Client: The target is a tail fiber assembly protein from Providencia: MYRFNADDNSFYSHELKDYYINAGVWPENGVDIDDDVRNGYLIKKEGFVVGSDKNGHPKWVKAAPKSKEQYIAEAEMQKQLCAEEAEKNITILERKVRLNMATEADKNSLTAWEIYSIKIADIDTSQAPDVTYPPKP

The starting nanobody, numbered sequentially, is: QVQLVESGGGLVQAGGSLRLSCVVSGSVSIVLVLGWYRQAPGKQRELVAAIMFSGYLKYVDSVKGRFTISKDNAKKTVYLQMNSLKPEDTADYFCNLLIIDDEPRDVWGQGTQVTVSS

The two are predicted to dock like this:
Amino acid sequence: MYRFNADDNSFYSHELKDYYINAGVWPENGVDIDDDVRNGYLIKKEGFVVGSDKNGHPKWVKAAPKSKEQYIAEAEMQKQLCAEEAEKNITILERKVRLNMATEADKNSLTAWEIYSIKIADIDTSQAPDVTYPPKP
Amino acid sequence: QVQLVESGGGLVQAGGSLRLSCVVSGSVSIVLVLGWYRQAPGKQRELVAAIMFSGYLKYVDSVKGRFTISKDNAKKTVYLQMNSLKPEDTADYFCNLLIIDDEPRDVWGQGTQVTVSS
């Protein structure tokens, strides 16, 4: 059982109700929604976002077109996440090489992640949404 | 472990302004609610302002239009800008996160004292 709050178009679990009440943020004027209905809104529907009807119930509403600035911000976030993943993998693989614990597969993986990291750094996010991300190693 | 450190409290004249900061350290998986709370002497702790997971902002009526909650994800910091301060705003102010790791739990800071003189 979830409570839907039309003020922010979000679902609040009844299992966490006491935590939300203690936080002072439980949506007292919300509408209770069955798990099956709520779970249907977790399935992404292209071009739509969760909104509300006149009675405060959830419904799919057509998403507003994203601005250029929103596309750029999303691309910057994706670029940052990819760069962080590459750095994490490179750091571990470099340690293996330095300590003579690396296999040939590890050395090949290090090179692949380094190439990937360079390609990620070269992405021009100002061209969003026309940005292509290289495949992961 | 997640830790919260508040700062920015102090003594200010009525009508003045203060900005509280809450620095978050440690690993955090999912944050459901980021909040500022206050406790005046002899009273229960009450919500002042919160940021929901959705980004929605909630304020207690007594501070609407005067206080602003915000966050800076890069600095892992939550702010409370307090303007037009009144003597009734005098309290210990606490930062709180409602998070989910394996189980839902609250993380509290130590608090920072705000005193508003007439």

Consultant: All structures and effects here come from computational predictions, not measurements.

Client: What does Ser54Gly do in the binder's CDR2?

Consultant: It gives a large predicted loss. Ser54 hydrogen-bonds to target Asp8, and with glycine no reliable complex emerges. Losing the hydroxyl and loosening the loop could both matter.

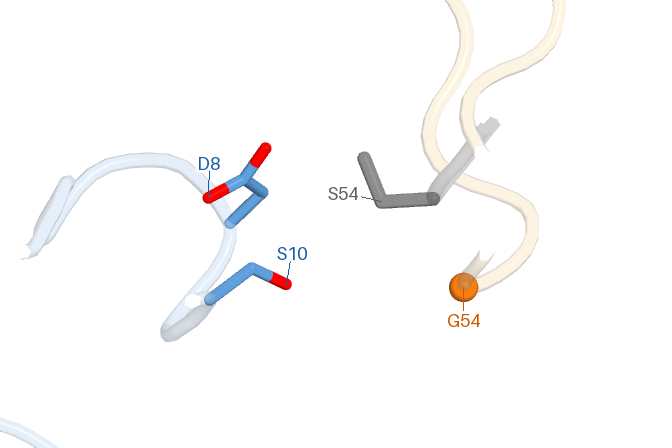
Ser54Gly beside target Asp8 and Ser10, with the old side chain gray, the new one orange and target residues blue. The close-ups each come from a single predicted structure, whose polar contacts are dashed; the text goes by what most predictions agree on, which may be fewer bonds.

Client: And Ser29Asn in CDR1?

Consultant: Computed binding is essentially unchanged. Neither side chain keeps contact with the target, and the starting design remains the parent sequence.

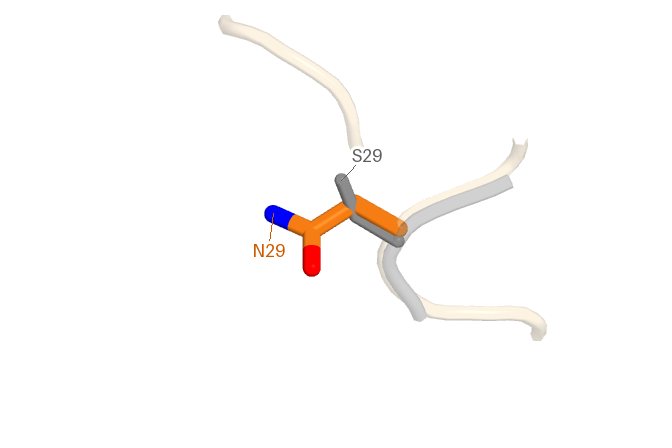
Ser29Asn, with no target residue close enough to draw.

Client: What about Leu32Ala in CDR1 with Ile100Met in CDR3?

Consultant: This candidate badly underperforms in silico. In the parent, Leu32 rests against target Tyr20, while Ile100 only grazes target Leu16. The candidate has no dependable placement. Alanine may be too short to cover the tyrosine ring, but neither edit is tested alone.

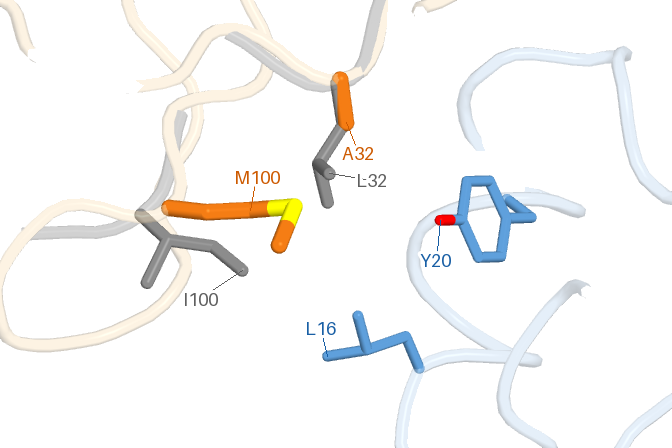
Leu32Ala and Ile100Met overlaid on the parent's pose, near target Leu16 and Tyr20.

Client: How does Tyr56Glu fare in CDR2?

Consultant: Computed binding goes down sharply. Tyr56 lies against target Asp7 and Asp8, whereas the glutamate version finds no convincing fit. It plausibly suffers from removing a broad ring and putting negative charge beside acidic residues.

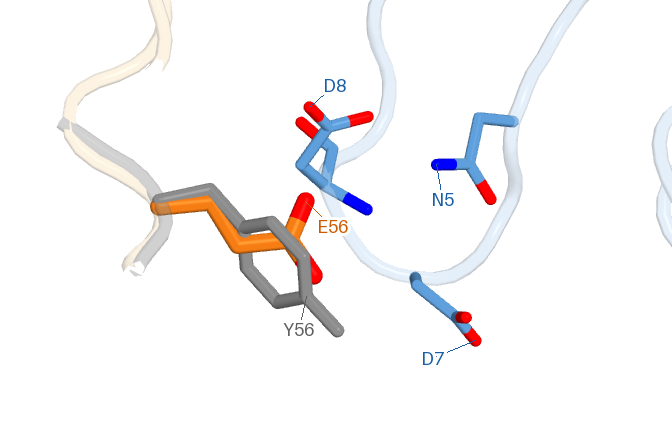
Tyr56Glu overlaid on the parent's pose, near target Asn5, Asp7 and Asp8.

Client: Suppose we combine Tyr56Phe with Leu98Gly in CDR3?

Consultant: That is predicted to impair binding severely, leaving the complex uncertain. Phenylalanine keeps the ring but drops the hydroxyl. Glycine removes the side chain that sits against target Tyr19 and Tyr20, which looks more disruptive, though the effects cannot be separated.

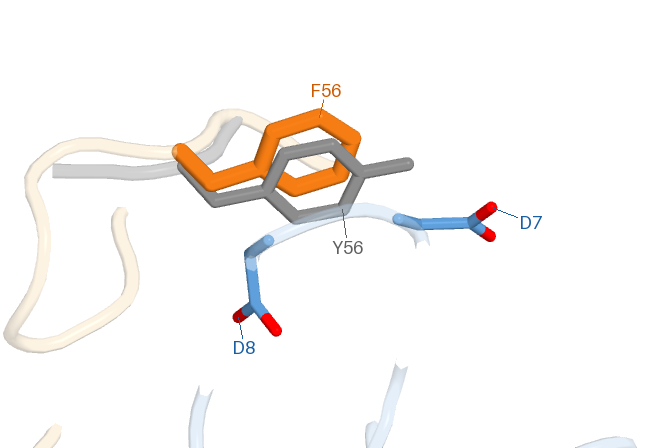
Tyr56Phe overlaid on the parent's pose, near target Asp7 and Asp8.

Client: What happens with Asp106Asn in CDR3?

Consultant: It outperforms the parent in silico. Asp106 has no stable contact, while asparagine brushes target Tyr19, Asn22 and Ala23. Binder Leu47, in the framework, loses contact with target Gly24. A neutral amide may sit more easily than a charge at this edge. This becomes the parent sequence.

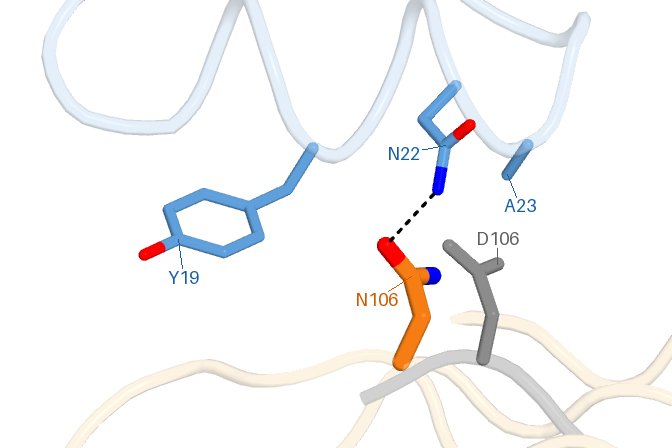
Asp106Asn near target Tyr19, Asn22 and Ala23.

Client: And Asp101Asn with Arg105Gln, both in CDR3?

Consultant: The pair brings a predicted gain. Binder position 101 stays off the target, and 105 skims target Tyr19 as before. However, binder Asn106 now hydrogen-bonds to the target's Tyr19 backbone and nestles against Tyr19 and Asn22. The benefit may therefore be indirect, through the loop settling differently. Both edits carry forward.

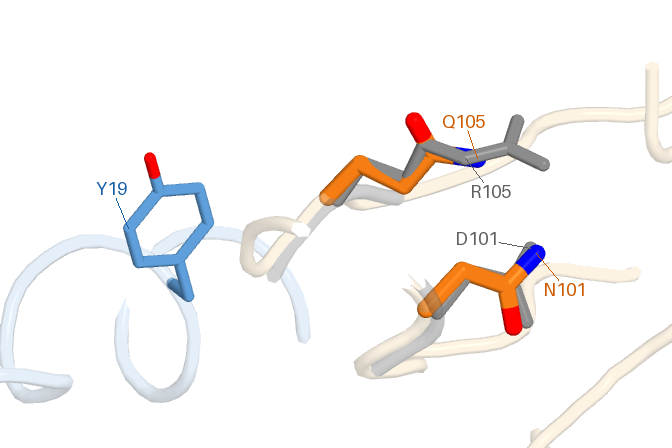
Arg105Gln and Asp101Asn, shown with target Tyr19.

Client: What does Ser29Asn do on this parent?

Consultant: Computed binding again holds level. The position still has no lasting contact, and the edit is not kept.

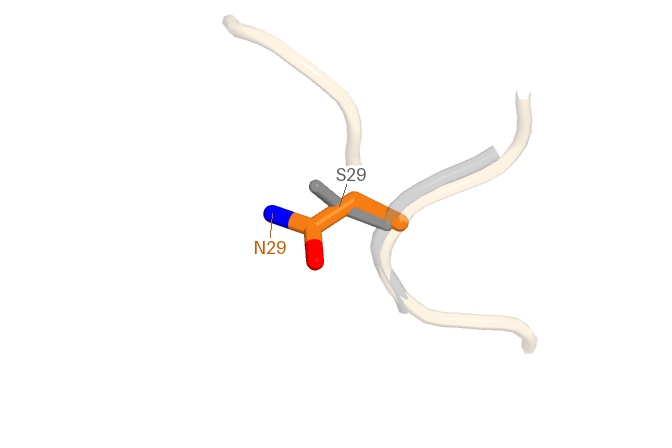
Ser29Asn, with no target residue in drawing range.

Client: How about Phe53Pro in CDR2, plus Asn101Asp, Glu103Lys and Asn106Thr?

Consultant: That is a predicted loss, so the parent stays. Binder positions 53, 101 and 103 are off the target before and after. Thr106 merely grazes target Tyr19, without asparagine's backbone bond, and binder Ser54 loses its bond to target Asp8, perhaps because proline reshapes CDR2. Binder Val33 gains contact with target Ala23, and binder Leu47 and Lys58 with target Gly24, evidently without compensating.

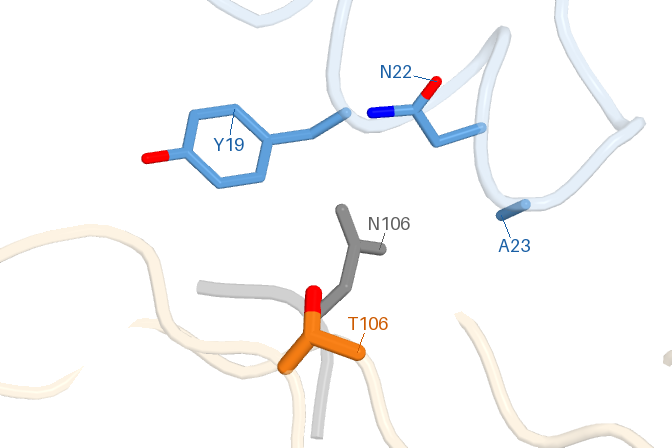
Asn106Thr near target Tyr19, Asn22 and Ala23.

Client: And Glu103Lys alone?

Consultant: It makes no appreciable difference in silico and is not retained. Neither residue engages the target, which may explain why reversing the charge is tolerated.

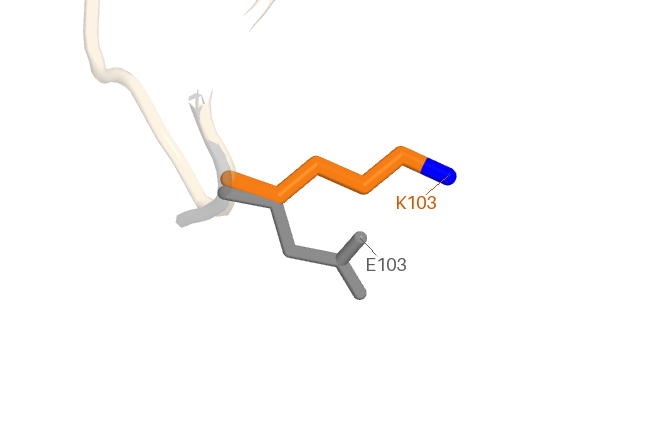
Glu103Lys, with no target residue near enough to show.

Client: What about Ser29Asn and Leu34Glu in CDR1, with Asp102Gly and Asn106Ser in CDR3?

Consultant: Computed binding goes up, making this the parent sequence. None of the new residues holds a target contact, and Ser106 gives up asparagine's interactions with target Tyr19 and Asn22. Binder Lys58 hydrogen-bonds to the target's Gly24 backbone, and binder Phe53 now leans on target Ser10 and Tyr12. The loops may have shifted, but the contacts do not show which edit helps.

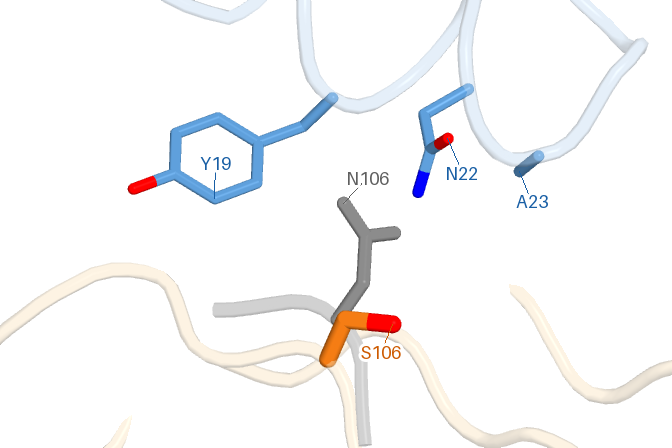
Asn106Ser near target Tyr19, Asn22 and Ala23.

Client: How do Ser54Arg, Tyr56Trp, Ile100Thr and Pro104Val fare together?

Consultant: They produce a large predicted loss, with no trustworthy binding arrangement. Arginine could in principle pair with target Asp8, but it and tryptophan may crowd the spot that serine and tyrosine fit. In CDR3, valine replaces the rigid proline lying against target Leu16 and Tyr19, and threonine makes a marginal Leu16 contact more polar. No single cause stands out.

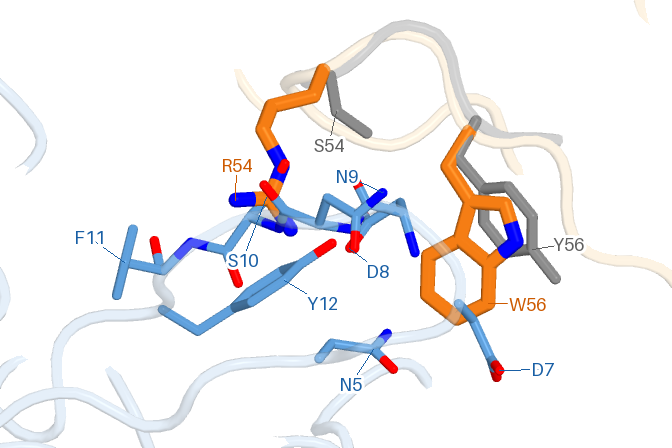
Ser54Arg and Tyr56Trp overlaid on the parent's pose, near target residues including Asp7, Asp8 and Tyr12.

Client: And Phe53Tyr, Ser54Thr, Tyr56Trp and Lys58Asp, all in CDR2?

Consultant: The candidate underperforms heavily in silico and cannot be placed reliably. The first three edits add bulk where the parent meets target Asp7, Asp8, Ser10 and Tyr12. Aspartate also cannot donate lysine's hydrogen bond to the target's Gly24 backbone. Any of these could contribute.

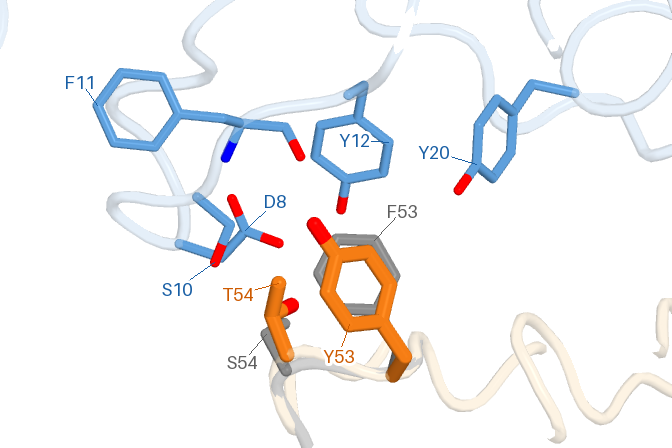
Phe53Tyr and Ser54Thr overlaid on the parent's pose, near target residues including Asp8, Ser10 and Tyr12.

Client: What of Leu32Tyr, Tyr56Phe, Leu98Arg and Ser106Pro?

Consultant: They are predicted to impair binding greatly, and no credible complex results. Both leucines contact target Tyr20, with Leu98 also reaching Tyr19, so a bulky ring and a charged side chain may disrupt that hydrophobic patch. The lost hydroxyl at binder position 56, or proline constraining CDR3, could also matter.

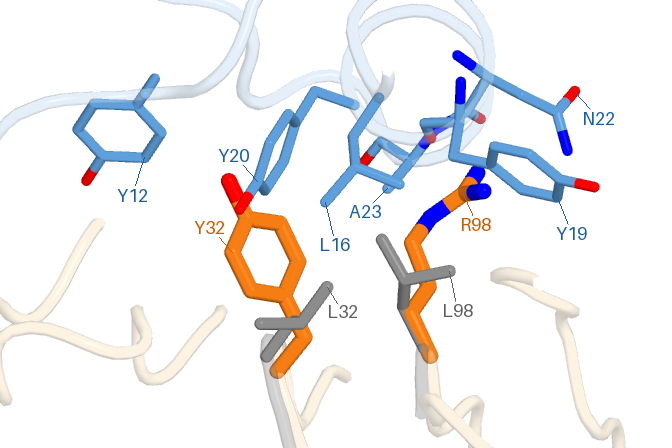
Leu98Arg and Leu32Tyr overlaid on the parent's pose, near target residues including Tyr19 and Tyr20.

Client: And Tyr56Phe with Pro104Leu?

Consultant: Computed binding goes down. Phe56 still lies against target Asp7 and Asp8, so the ring can make those contacts without a hydroxyl. Leu104 keeps target Tyr19 but loses Leu16, and binder Leu32 comes away from target Tyr20. This suggests that proline helps position the binder, although Tyr56Phe may share the cost.

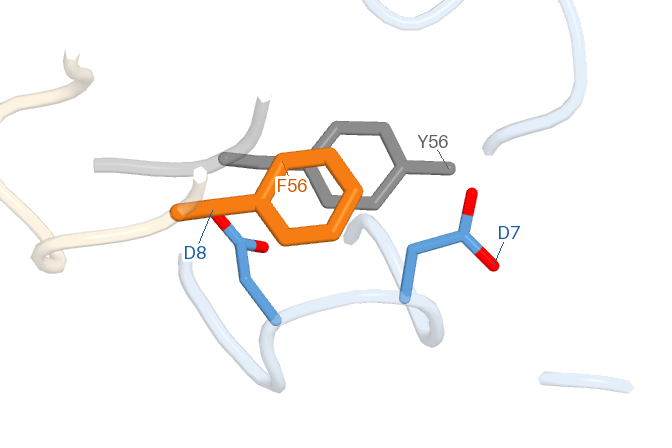
Tyr56Phe beside target Asp7 and Asp8.

Client: What about Tyr56Asn with Gln105Met?

Consultant: The predicted loss is large. Asn56 touches target Asp8 but no longer Asp7, while Met105 skims target Tyr19 just as glutamine does. Binder Phe53 leaves target Ser10 and Tyr12, and binder Ser54 loses its bond to Asp8. The missing ring seems the likelier cause, since the lost contacts cluster in CDR2.

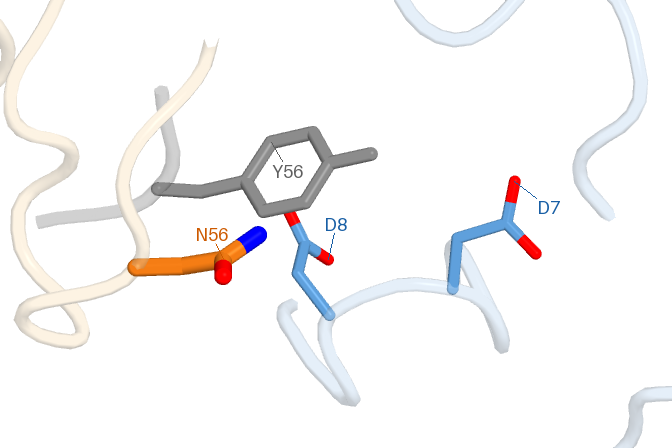
Tyr56Asn beside target Asp7 and Asp8.

Client: Which design comes out best overall?

Consultant: The one carrying Ser29Asn, Leu34Glu, Asp101Asn, Asp102Gly, Arg105Gln and Asp106Ser relative to the start. It far outperforms the starting design in silico, with moderate confidence in the modelled interface.

Its sequence is: QVQLVESGGGLVQAGGSLRLSCVVSGSVNIVLVEGWYRQAPGKQRELVAAIMFSGYLKYVDSVKGRFTISKDNAKKTVYLQMNSLKPEDTADYFCNLLIINGEPQSVWGQGTQVTVSS

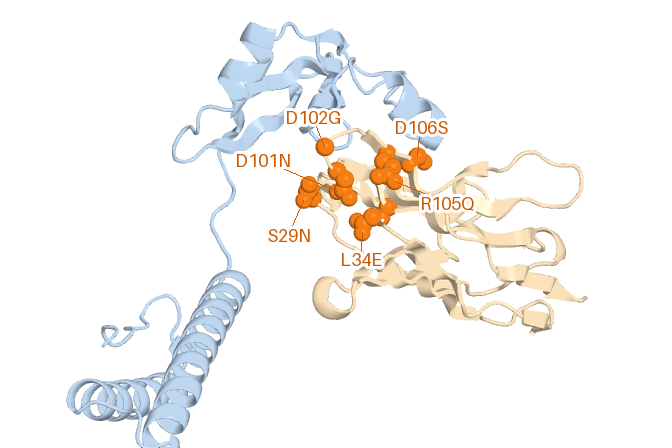
The final complex, with the target pale blue, the binder pale orange and side chains differing from the start as orange spheres.

Client: So what does this target want from a binder?

Consultant: The predictions favor hydrophobic cover for target Leu16, Tyr19, Tyr20 and Val25, supplied by binder Leu32, Val33, Leu98 and Pro104. Along the target's strand, binder Met52 and Phe53 rest against Tyr12. At the acidic Asp7 and Asp8 loop, the favored pairing is a small hydrogen-bond donor, binder Ser54, with an aromatic ring, binder Tyr56. Binder Tyr37 and Lys58 add hydrogen bonds to the target's Ala23 and Gly24 backbone.

The predictions disfavor glycine at binder position 54 and glutamate at 56. Resizing or charging the contact leucines, enlarging the CDR2 contacts and replacing Pro104 also look risky, though that evidence comes from combined edits. The predicted gains come from leaving this core intact and editing around it, with each one removing charge from CDR3.